How do you get a small protein to hold on to a surface where oily side chains lie right beside charged ones? That is the problem posed by our target, a uracil-DNA glycosylase-like domain protein from Mycobacteriales, whose site mixes leucines with arginines and glutamates. Every structure and effect I describe is a model's prediction, plausible but untested.

The target sequence: MADRVRDQDFAAFLAEQHRGLYRTHIGPFNRMVNELRTDDEWMPHVSPSYAGTQARMLTLFQDPGPKTQDGAGSGMLCIENRDPSAERQHRLLELAGIPVSDIIAWNAYPWYINSKPTSAQLSRGLPVLNRVVELCPNLQVVMLHGGVAQDAWRKYRNLYPSTARRLHIIETFHTSNRALIGTEKERQARLENLGRAYAEAASVLYGRS

Our starting binder, a 77-residue miniprotein: MRLTPEEEIEEIRREIRSGKKSEKEIVEEILKYIEDKSPSEIAAFVRELFRVVPLSLEMRAKISAYVIEKFEEEERR

Predicted complex (target, then binder):
């Protein structure tokens, strides 16, 4: 697994990422984002570093964080975003031997709202989530990070049971600093849960025990 | 005495096959081997260990948690 992009190289990295938004593997996602975003309900693009249509694993979080914003952040869902959630996920992937080029990242509520989505908002996101899943014919594993993503998947499964039934579902904690607030013992247990979840994903994807 | 990363991985593989040590004992040995290594050395070692040695999910969970905490402690310094 390659090291994270250095701070002095980050601007050039982002420029290259933005030039790649419509490459064959990721273009369908970013055209969908363009269709769905508005001035009032913005939605980040998806980094071409992800697998796109070749994804074998989907990682599903709650909603886009502030580092995905245009201008103030990268403008995209990206493992290199300078936020603790992305940094921790990058380490989990590295340790498990899961390349970023095998995964696609998404959110239960894909529009940027910087707050907890309501149940109605999660329901609105379900047809979009289905488009993401259908764009990934090689998908094997869905990693559900946190209770909101898990609630969304439960609703998704009720609407799209045939599609959902074909996938190996792993539930774990969100990778944010907030998800790890607690005593040292509680933090240790949650980190172990995250490690176990990613080891299970790798076992399913690559046959590792 | 200091084993190379490759020699340590082979030793862990032998210990798993023999069944003479518990999973807890093997995890403690692994953590002790890596405790004085740099974050990049730890990442490289653990990735190779997980690739070639059939560690249980619980062993992998514990090692992963240690490594993540170690990385985050180093970043706070």
């Amino acid at each position: 697994m390659a090291d994270r992009v250095r701070d002095q190289d980050f601007a050039a990295f982002l420029a290259e990422q933005h030039r790649g938004l419509y490459r064959t593997h990721i273009g369908p996602f970013n055209r969908m984002v363009n269709e769905l975003r508005t001035d009032d309900e913005w939605m980040p693009h998806v980094s071409p570093s992800y697998a796109g249509t070749q994804a074998r694993m989907l990682t599903l979080f709650q909603d886009p964080g502030p580092k995905t914003q245009d201008g103030a952040g990268s403008g995209m869902l990206c493992i290199e975003n300078r936020d603790p959630s992305a940094e921790r996920q990058h380490r989990l992937l590295e340790l498990a031997g899961i390349p970023v080029s095998d995964i696609i990242a998404w959110n239960a509520y894909p529009w940027y709202i910087n707050s907890k989505p309501t149940s109605a908002q999660l329901s609105r996101g379900l047809p979009v989530l289905n488009r993401v899943v259908e764009l990934c014919p090689n998908l094997q594993v869905v990693m559900l990070h946190g209770g909101v993503a898990q609630d969304a998947w439960r609703k998704y499964r009720n609407l799209y049971p045939s599609t959902a039934r074909r996938l190996h579902i792993i539930e774990t904690f969100h990778t944010s600093n907030r998800a790890l607030i607690g005593t040292e013992k509680e933090r240790q247990a949650r980190l172990e849960n995250l490690g176990r979840a990613y080891a299970e994903a790798a076992s399913v994807l690559y046959g590792r025990s | 005495m200091r084993l190379t990363p490759e020699e340590e991985i082979e030793e862990i593989r032998r210990e798993i096959r023999s069944g003479k040590k518990s999973e807890k004992e093997i995890v403690e040995e692994i953590l002790k081997y890596i405790e004085d290594k740099s974050p990049s050395e730890i990442a490289a070692f653990v990735r190779e260990l997980f690739r070639v040695v059939p560690l249980s999910l619980e062993m992998r969970a514990k090692i992963s948690a240690y490594v993540i905490e170690k990385f985050e402690e180093e970043e706070r310094r």

The binder meets the target mainly through its fourth helix, with help from the third. Every mutation is in the binder, and each variant is built on and compared with the working design, the best so far.

## Variant 1: E58Y and V67Y

We begin on helix 4, where E58 forms a salt bridge with target R196 and V67 rests against target L95. Together, E58Y and V67Y make predicted binding weaker. Y67 reaches target R91 as well as L95, but Y58 finds no lasting partner. The lost bridge may be the cost, though I can't separate the mutations.

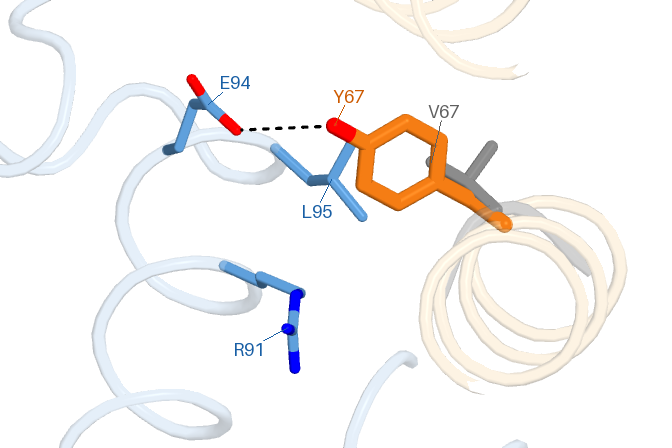
V67Y near target R91, E94 and L95, with the old side chain gray, the new one orange and target residues blue. The close-ups each come from a single predicted structure, whose polar contacts are dashed; the text follows the consensus of the predictions, so the two can differ.

## Variant 2: L57Y

L57, also on helix 4, lies against target A199 and E200. As a result of L57Y, predicted affinity is lost. Yet the tyrosine keeps both neighbors, reaches target S209 and hydrogen-bonds to target S203. Those contacts don't explain the loss.

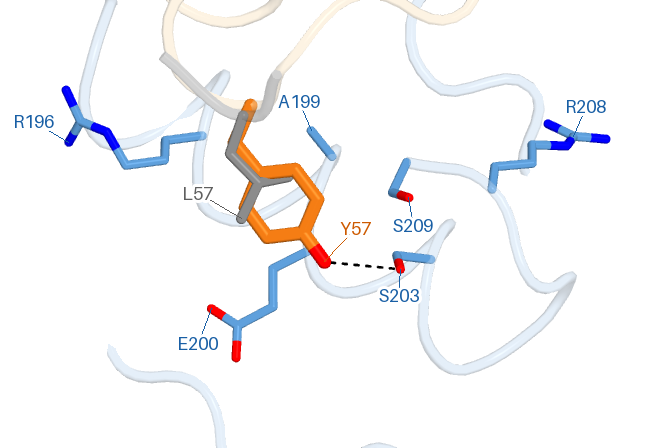
L57Y with target A199, E200, S203 and S209.

## Variant 3: A61T

Further along the helix, A61 nestles against target E192 and R196. If I had to sum up the prediction for A61T, it'd be much worse. The model can no longer place the binder reliably. I suspect a branched side chain needs more room than this spot offers.

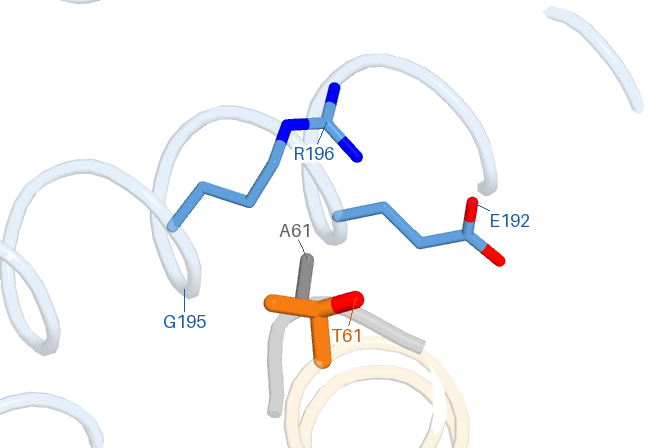
A61T with target E192, G195 and R196.

## Variant 4: R47M

On helix 3, R47 only grazes target M1, E94 and L95. R47M is likely a wash. The methionine settles against target E94, and binder A43 and F71 meet target M1, while binder R60 loses its hydrogen bond to the backbone of target S209. The arginine's charge seems dispensable.

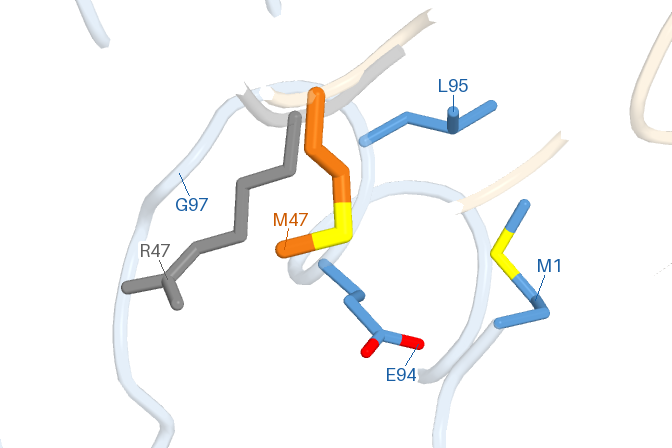
R47M with target M1, E94 and L95.

## Variant 5: V67Y and I68Y

V67 and I68 both touch target L95, and I68 also touches target L92. V67Y with I68Y makes predicted binding far weaker. No dependable bound arrangement emerges. Two aromatic rings may overcrowd a patch that compact hydrophobic side chains already cover.

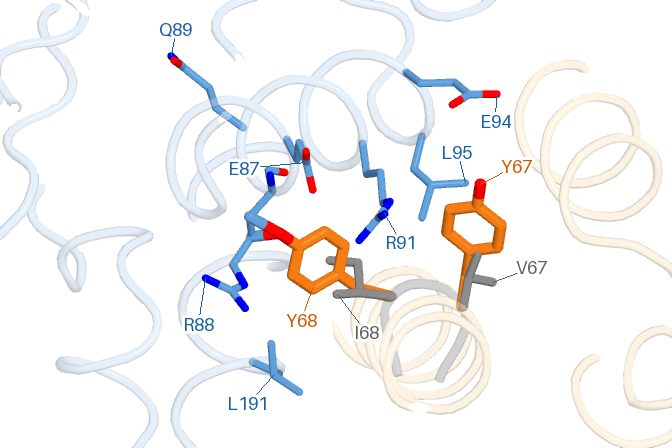
V67Y and I68Y with target R88, R91, L95 and L191.

## Variant 6: L57Q

Back to L57, beside target A199 and E200. As a result of L57Q, a great deal of predicted affinity is lost. Glutamine touches the same residues, so the contacts alone can't tell us why.

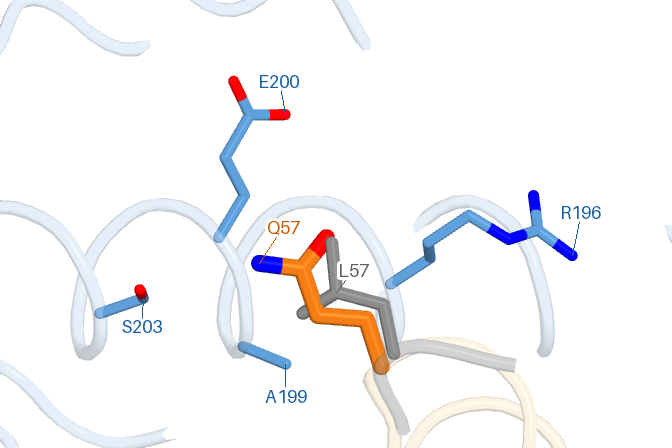
L57Q with target R196, A199 and E200.

## Variant 7: L55N and E72F

L55, in a loop, brushes target S209, while E72 on helix 4 forms salt bridges with target R88, R91 and R187. My verdict on the prediction for L55N with E72F: much worse. N55 stays peripheral, and F72 merely leans on target R88. Binder I68 and E69 gain contacts, but R60 loses its backbone hydrogen bond. Taking a negative charge from an arginine cluster is my main suspect.

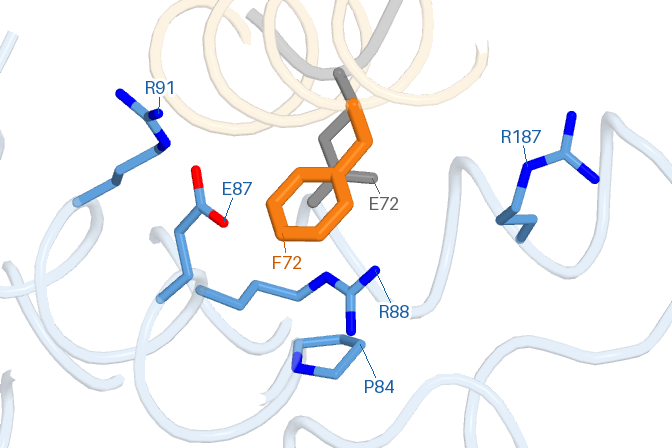
E72F with target R88, R91 and R187.

## Variant 8: P54L and E58Q

Loop residue P54 skims target S209, and E58 pairs with target R196. P54L with E58Q is likely a setback. L54 makes fuller contact with target S209, but uncharged Q58 hardly reaches target R196. Both variants that remove this bridge suffer, which is suggestive, although each carries another mutation.

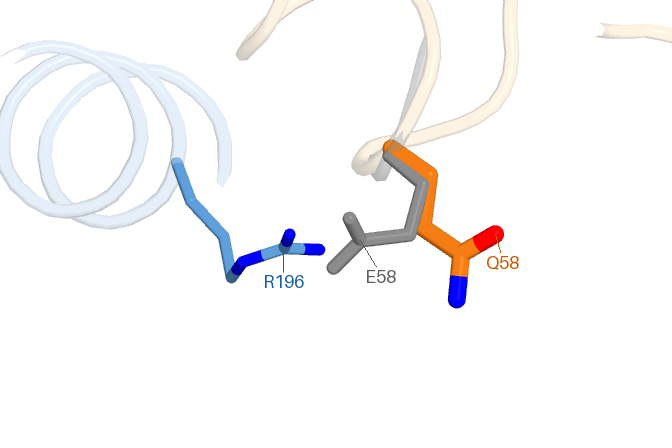
E58Q with target R196.

## Variant 9: R47K and A61G

R47 sits lightly by target M1, E94 and L95, and A61 presses against target E192 and R196. R47K with A61G makes predicted binding stronger, and this becomes our working design.

K47 remains a light contact, and G61 just skims target L191, E192, G195 and R196. Binder L57 now meets target R196, K62 lies against target E192, and A43 reaches target M1, although R60's backbone hydrogen bond goes. Glycine may let the helices sit closer, which would fit threonine's trouble here, but neither mutation is tested alone.

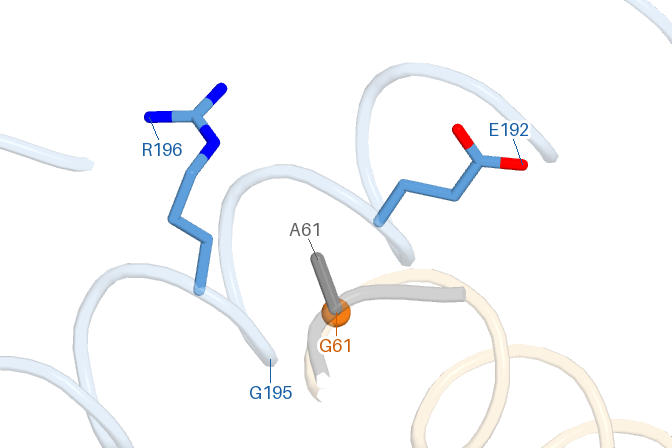
A61G with target E192, G195 and R196.

## Variant 10: A65R

A65, on helix 4, faces target L191 and E192. With A65R, predicted affinity is neither gained nor lost. The arginine adds a salt bridge to target E192 and, like binder E69, reaches target Q188, while binder A43 leaves target M1. The new bridge may only repay the cost of displacing water. We keep alanine.

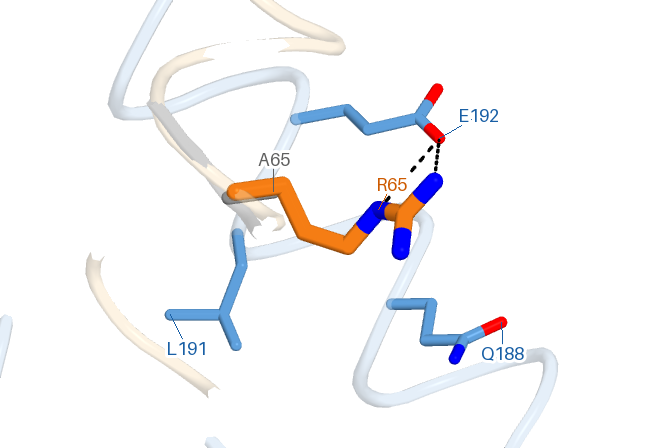
A65R with target Q188, L191 and E192.

## Variant 11: F50L and P54R

F50 on helix 3 scarcely touches target L95, and P54 scarcely touches target S209. In a word, the prediction for F50L with P54R is worse. L50 stays marginal, R54 lies against target R208, and binder I68 gains contact with target L95. Neighboring positive charges could be responsible, as could changes to the binder's own fold.

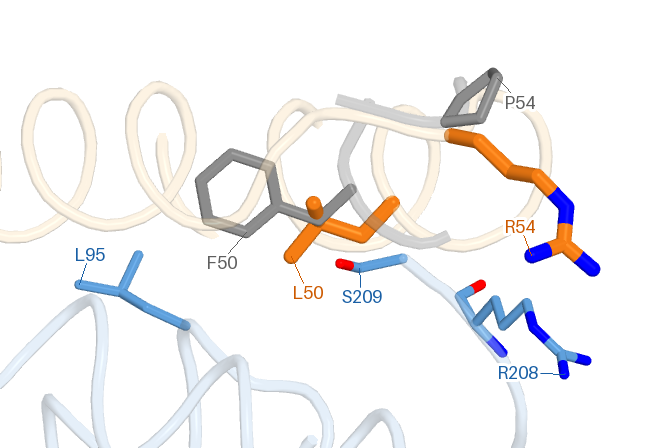
F50L and P54R with target L95, R208 and S209.

## Variant 12: A43M

A43, on helix 3, contacts target M1. A43M is likely an improvement, and we carry it forward. Methionine reaches target E94 and L95 instead, while binder K47 settles against target E94 and I68 against target L95. A long, flexible, nonpolar side chain probably covers this leucine better than alanine can.

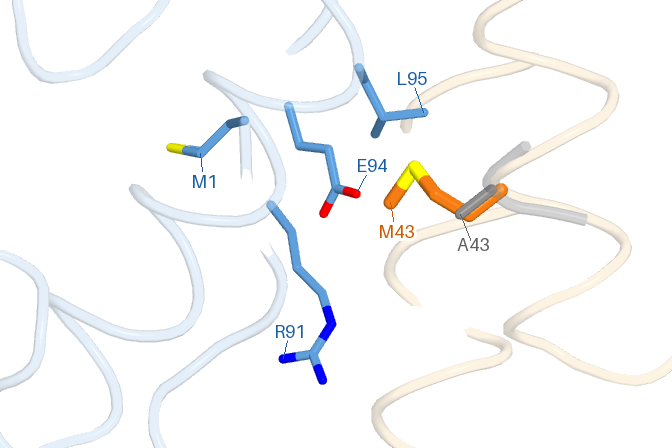
A43M with target M1, R91, E94 and L95.

## Variant 13: S64P

S64, within helix 4, lightly touches target L95 and G195. S64P makes predicted binding weaker. Proline does sit more firmly against target L95, but it cannot donate a backbone hydrogen bond and probably distorts the helix.

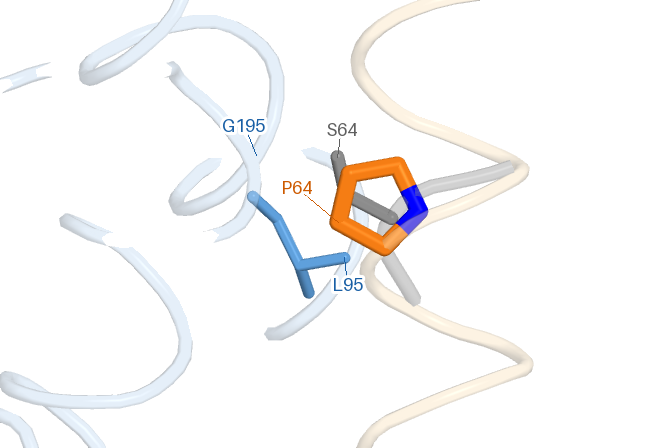
S64P with target L95 and G195.

## Variant 14: R60Q and E69L

On helix 4, R60 rests on target A199, and E69 bridges to target R187 while lying near the like-charged target E184. After R60Q and E69L, predicted affinity is essentially unchanged, so neither stays. Q60 keeps its neighbor, L69 meets target Q188 and L191, and binder I68 also reaches L191. New packing and relief from repulsion may offset the lost bridge.

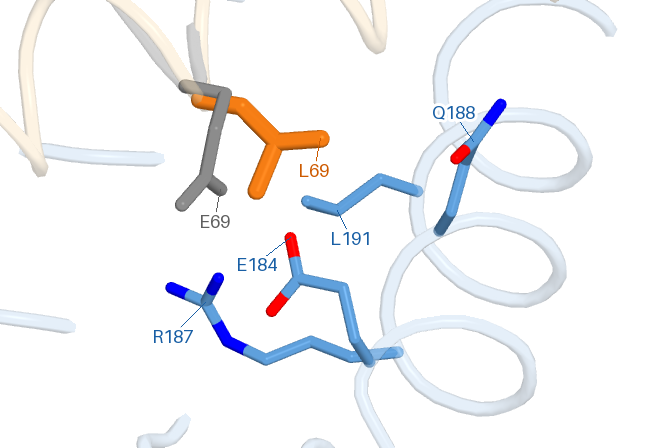
E69L with target E184, R187, Q188 and L191.

## Variant 15: R60F and E72N

R60 contacts target A199, and E72 now bridges to target R88 and R187. Summed up in a word, R60F with E72N is predicted to be worse. F60 adds target A96, and binder M43, F50 and I68 gain contacts, but N72 offers only a hydrogen bond to target R88. Again I suspect the missing charge, and again a second mutation clouds the case.

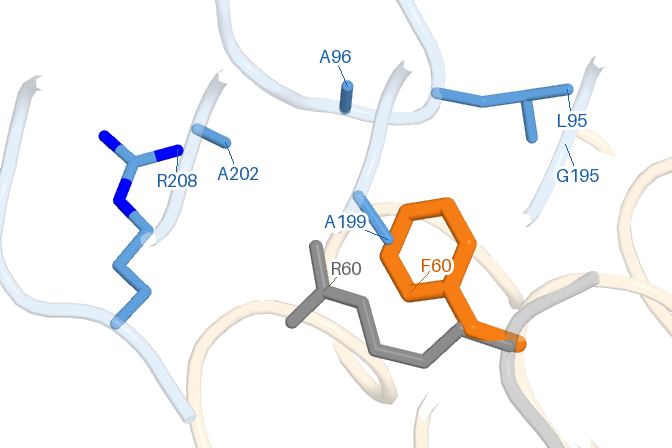
R60F with target L95, A96 and A199.

## Variant 16: E69K

Recall that E69 is attracted by target R187 and repelled by target E184. E69K is likely a wash. Lysine bridges to target E184 instead, hydrogen-bonds to target Q188 and touches target L191. With both charges nearby, this position can apparently switch partners.

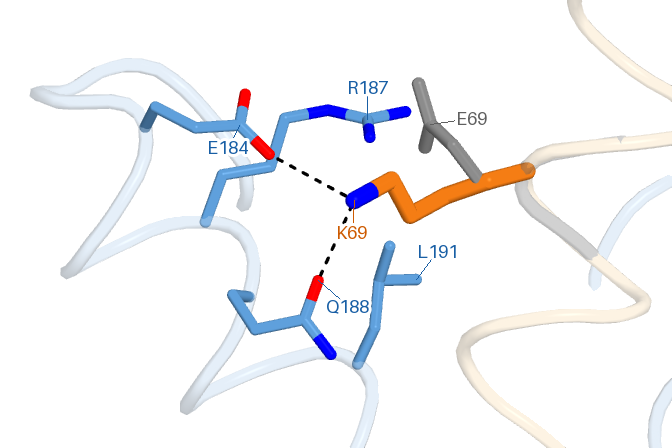
E69K with target E184, R187, Q188 and L191.

## Variant 17: L57K and E69D

L57 touches target R196, A199 and E200, and E69 lies between target E184 and R187. L57K with E69D makes predicted binding no different, and the working design stands. D69 preserves both the bridge and the repulsion, while K57 keeps only target A199 and E200. The contacts don't explain why lysine is tolerated when glutamine was not, though the surrounding design has changed.

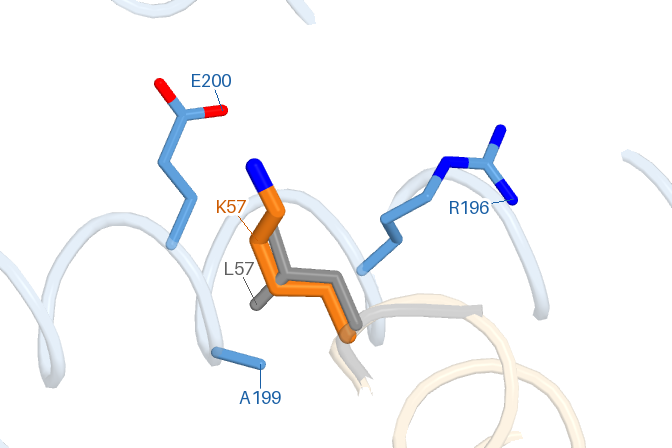
L57K with target R196, A199 and E200.

## What this target wants

The best design is variant 12, carrying A43M, R47K and A61G. Its modelled interface is confident, and its predicted binding is far better than at the start.

Its sequence: MRLTPEEEIEEIRREIRSGKKSEKEIVEEILKYIEDKSPSEIMAFVKELFRVVPLSLEMRGKISAYVIEKFEEEERR

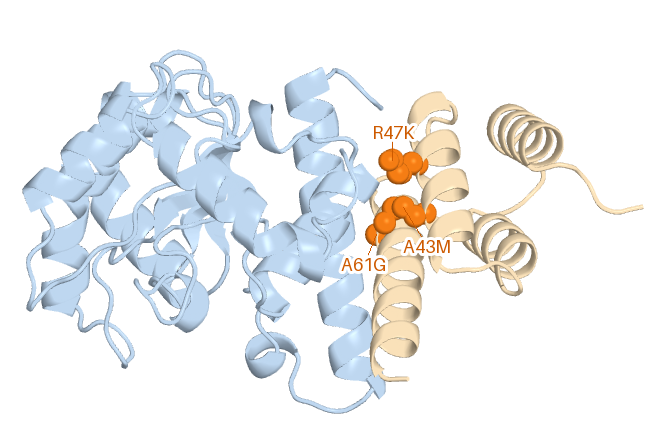
The final complex, with the target pale blue, the binder pale orange and side chains that differ from the start as orange spheres.

So what do the predictions favor? First, nonpolar cover for target L95 from binder M43, V46, V67 and I68, with I68 also on target L92. Second, very little bulk at binder position 61, where glycine accompanies a K47 that ends up bridging to target E94. Third, acids facing the target's arginines: binder E72 for R88 and R187, and E58 for R196, though that evidence comes from paired mutations. The untested bridges from binder E75 to target R91 and binder K62 to target E192 follow the same charge matching.

Leucine is the safest choice at binder position 57, while 65 and especially 69 allow some freedom. The predictions argue against tyrosine or glutamine at 57, threonine at 61, proline at 64, and tyrosines together at 67 and 68. And they caution against judging a mutation by its new contacts, since several variants add contacts and still fare worse.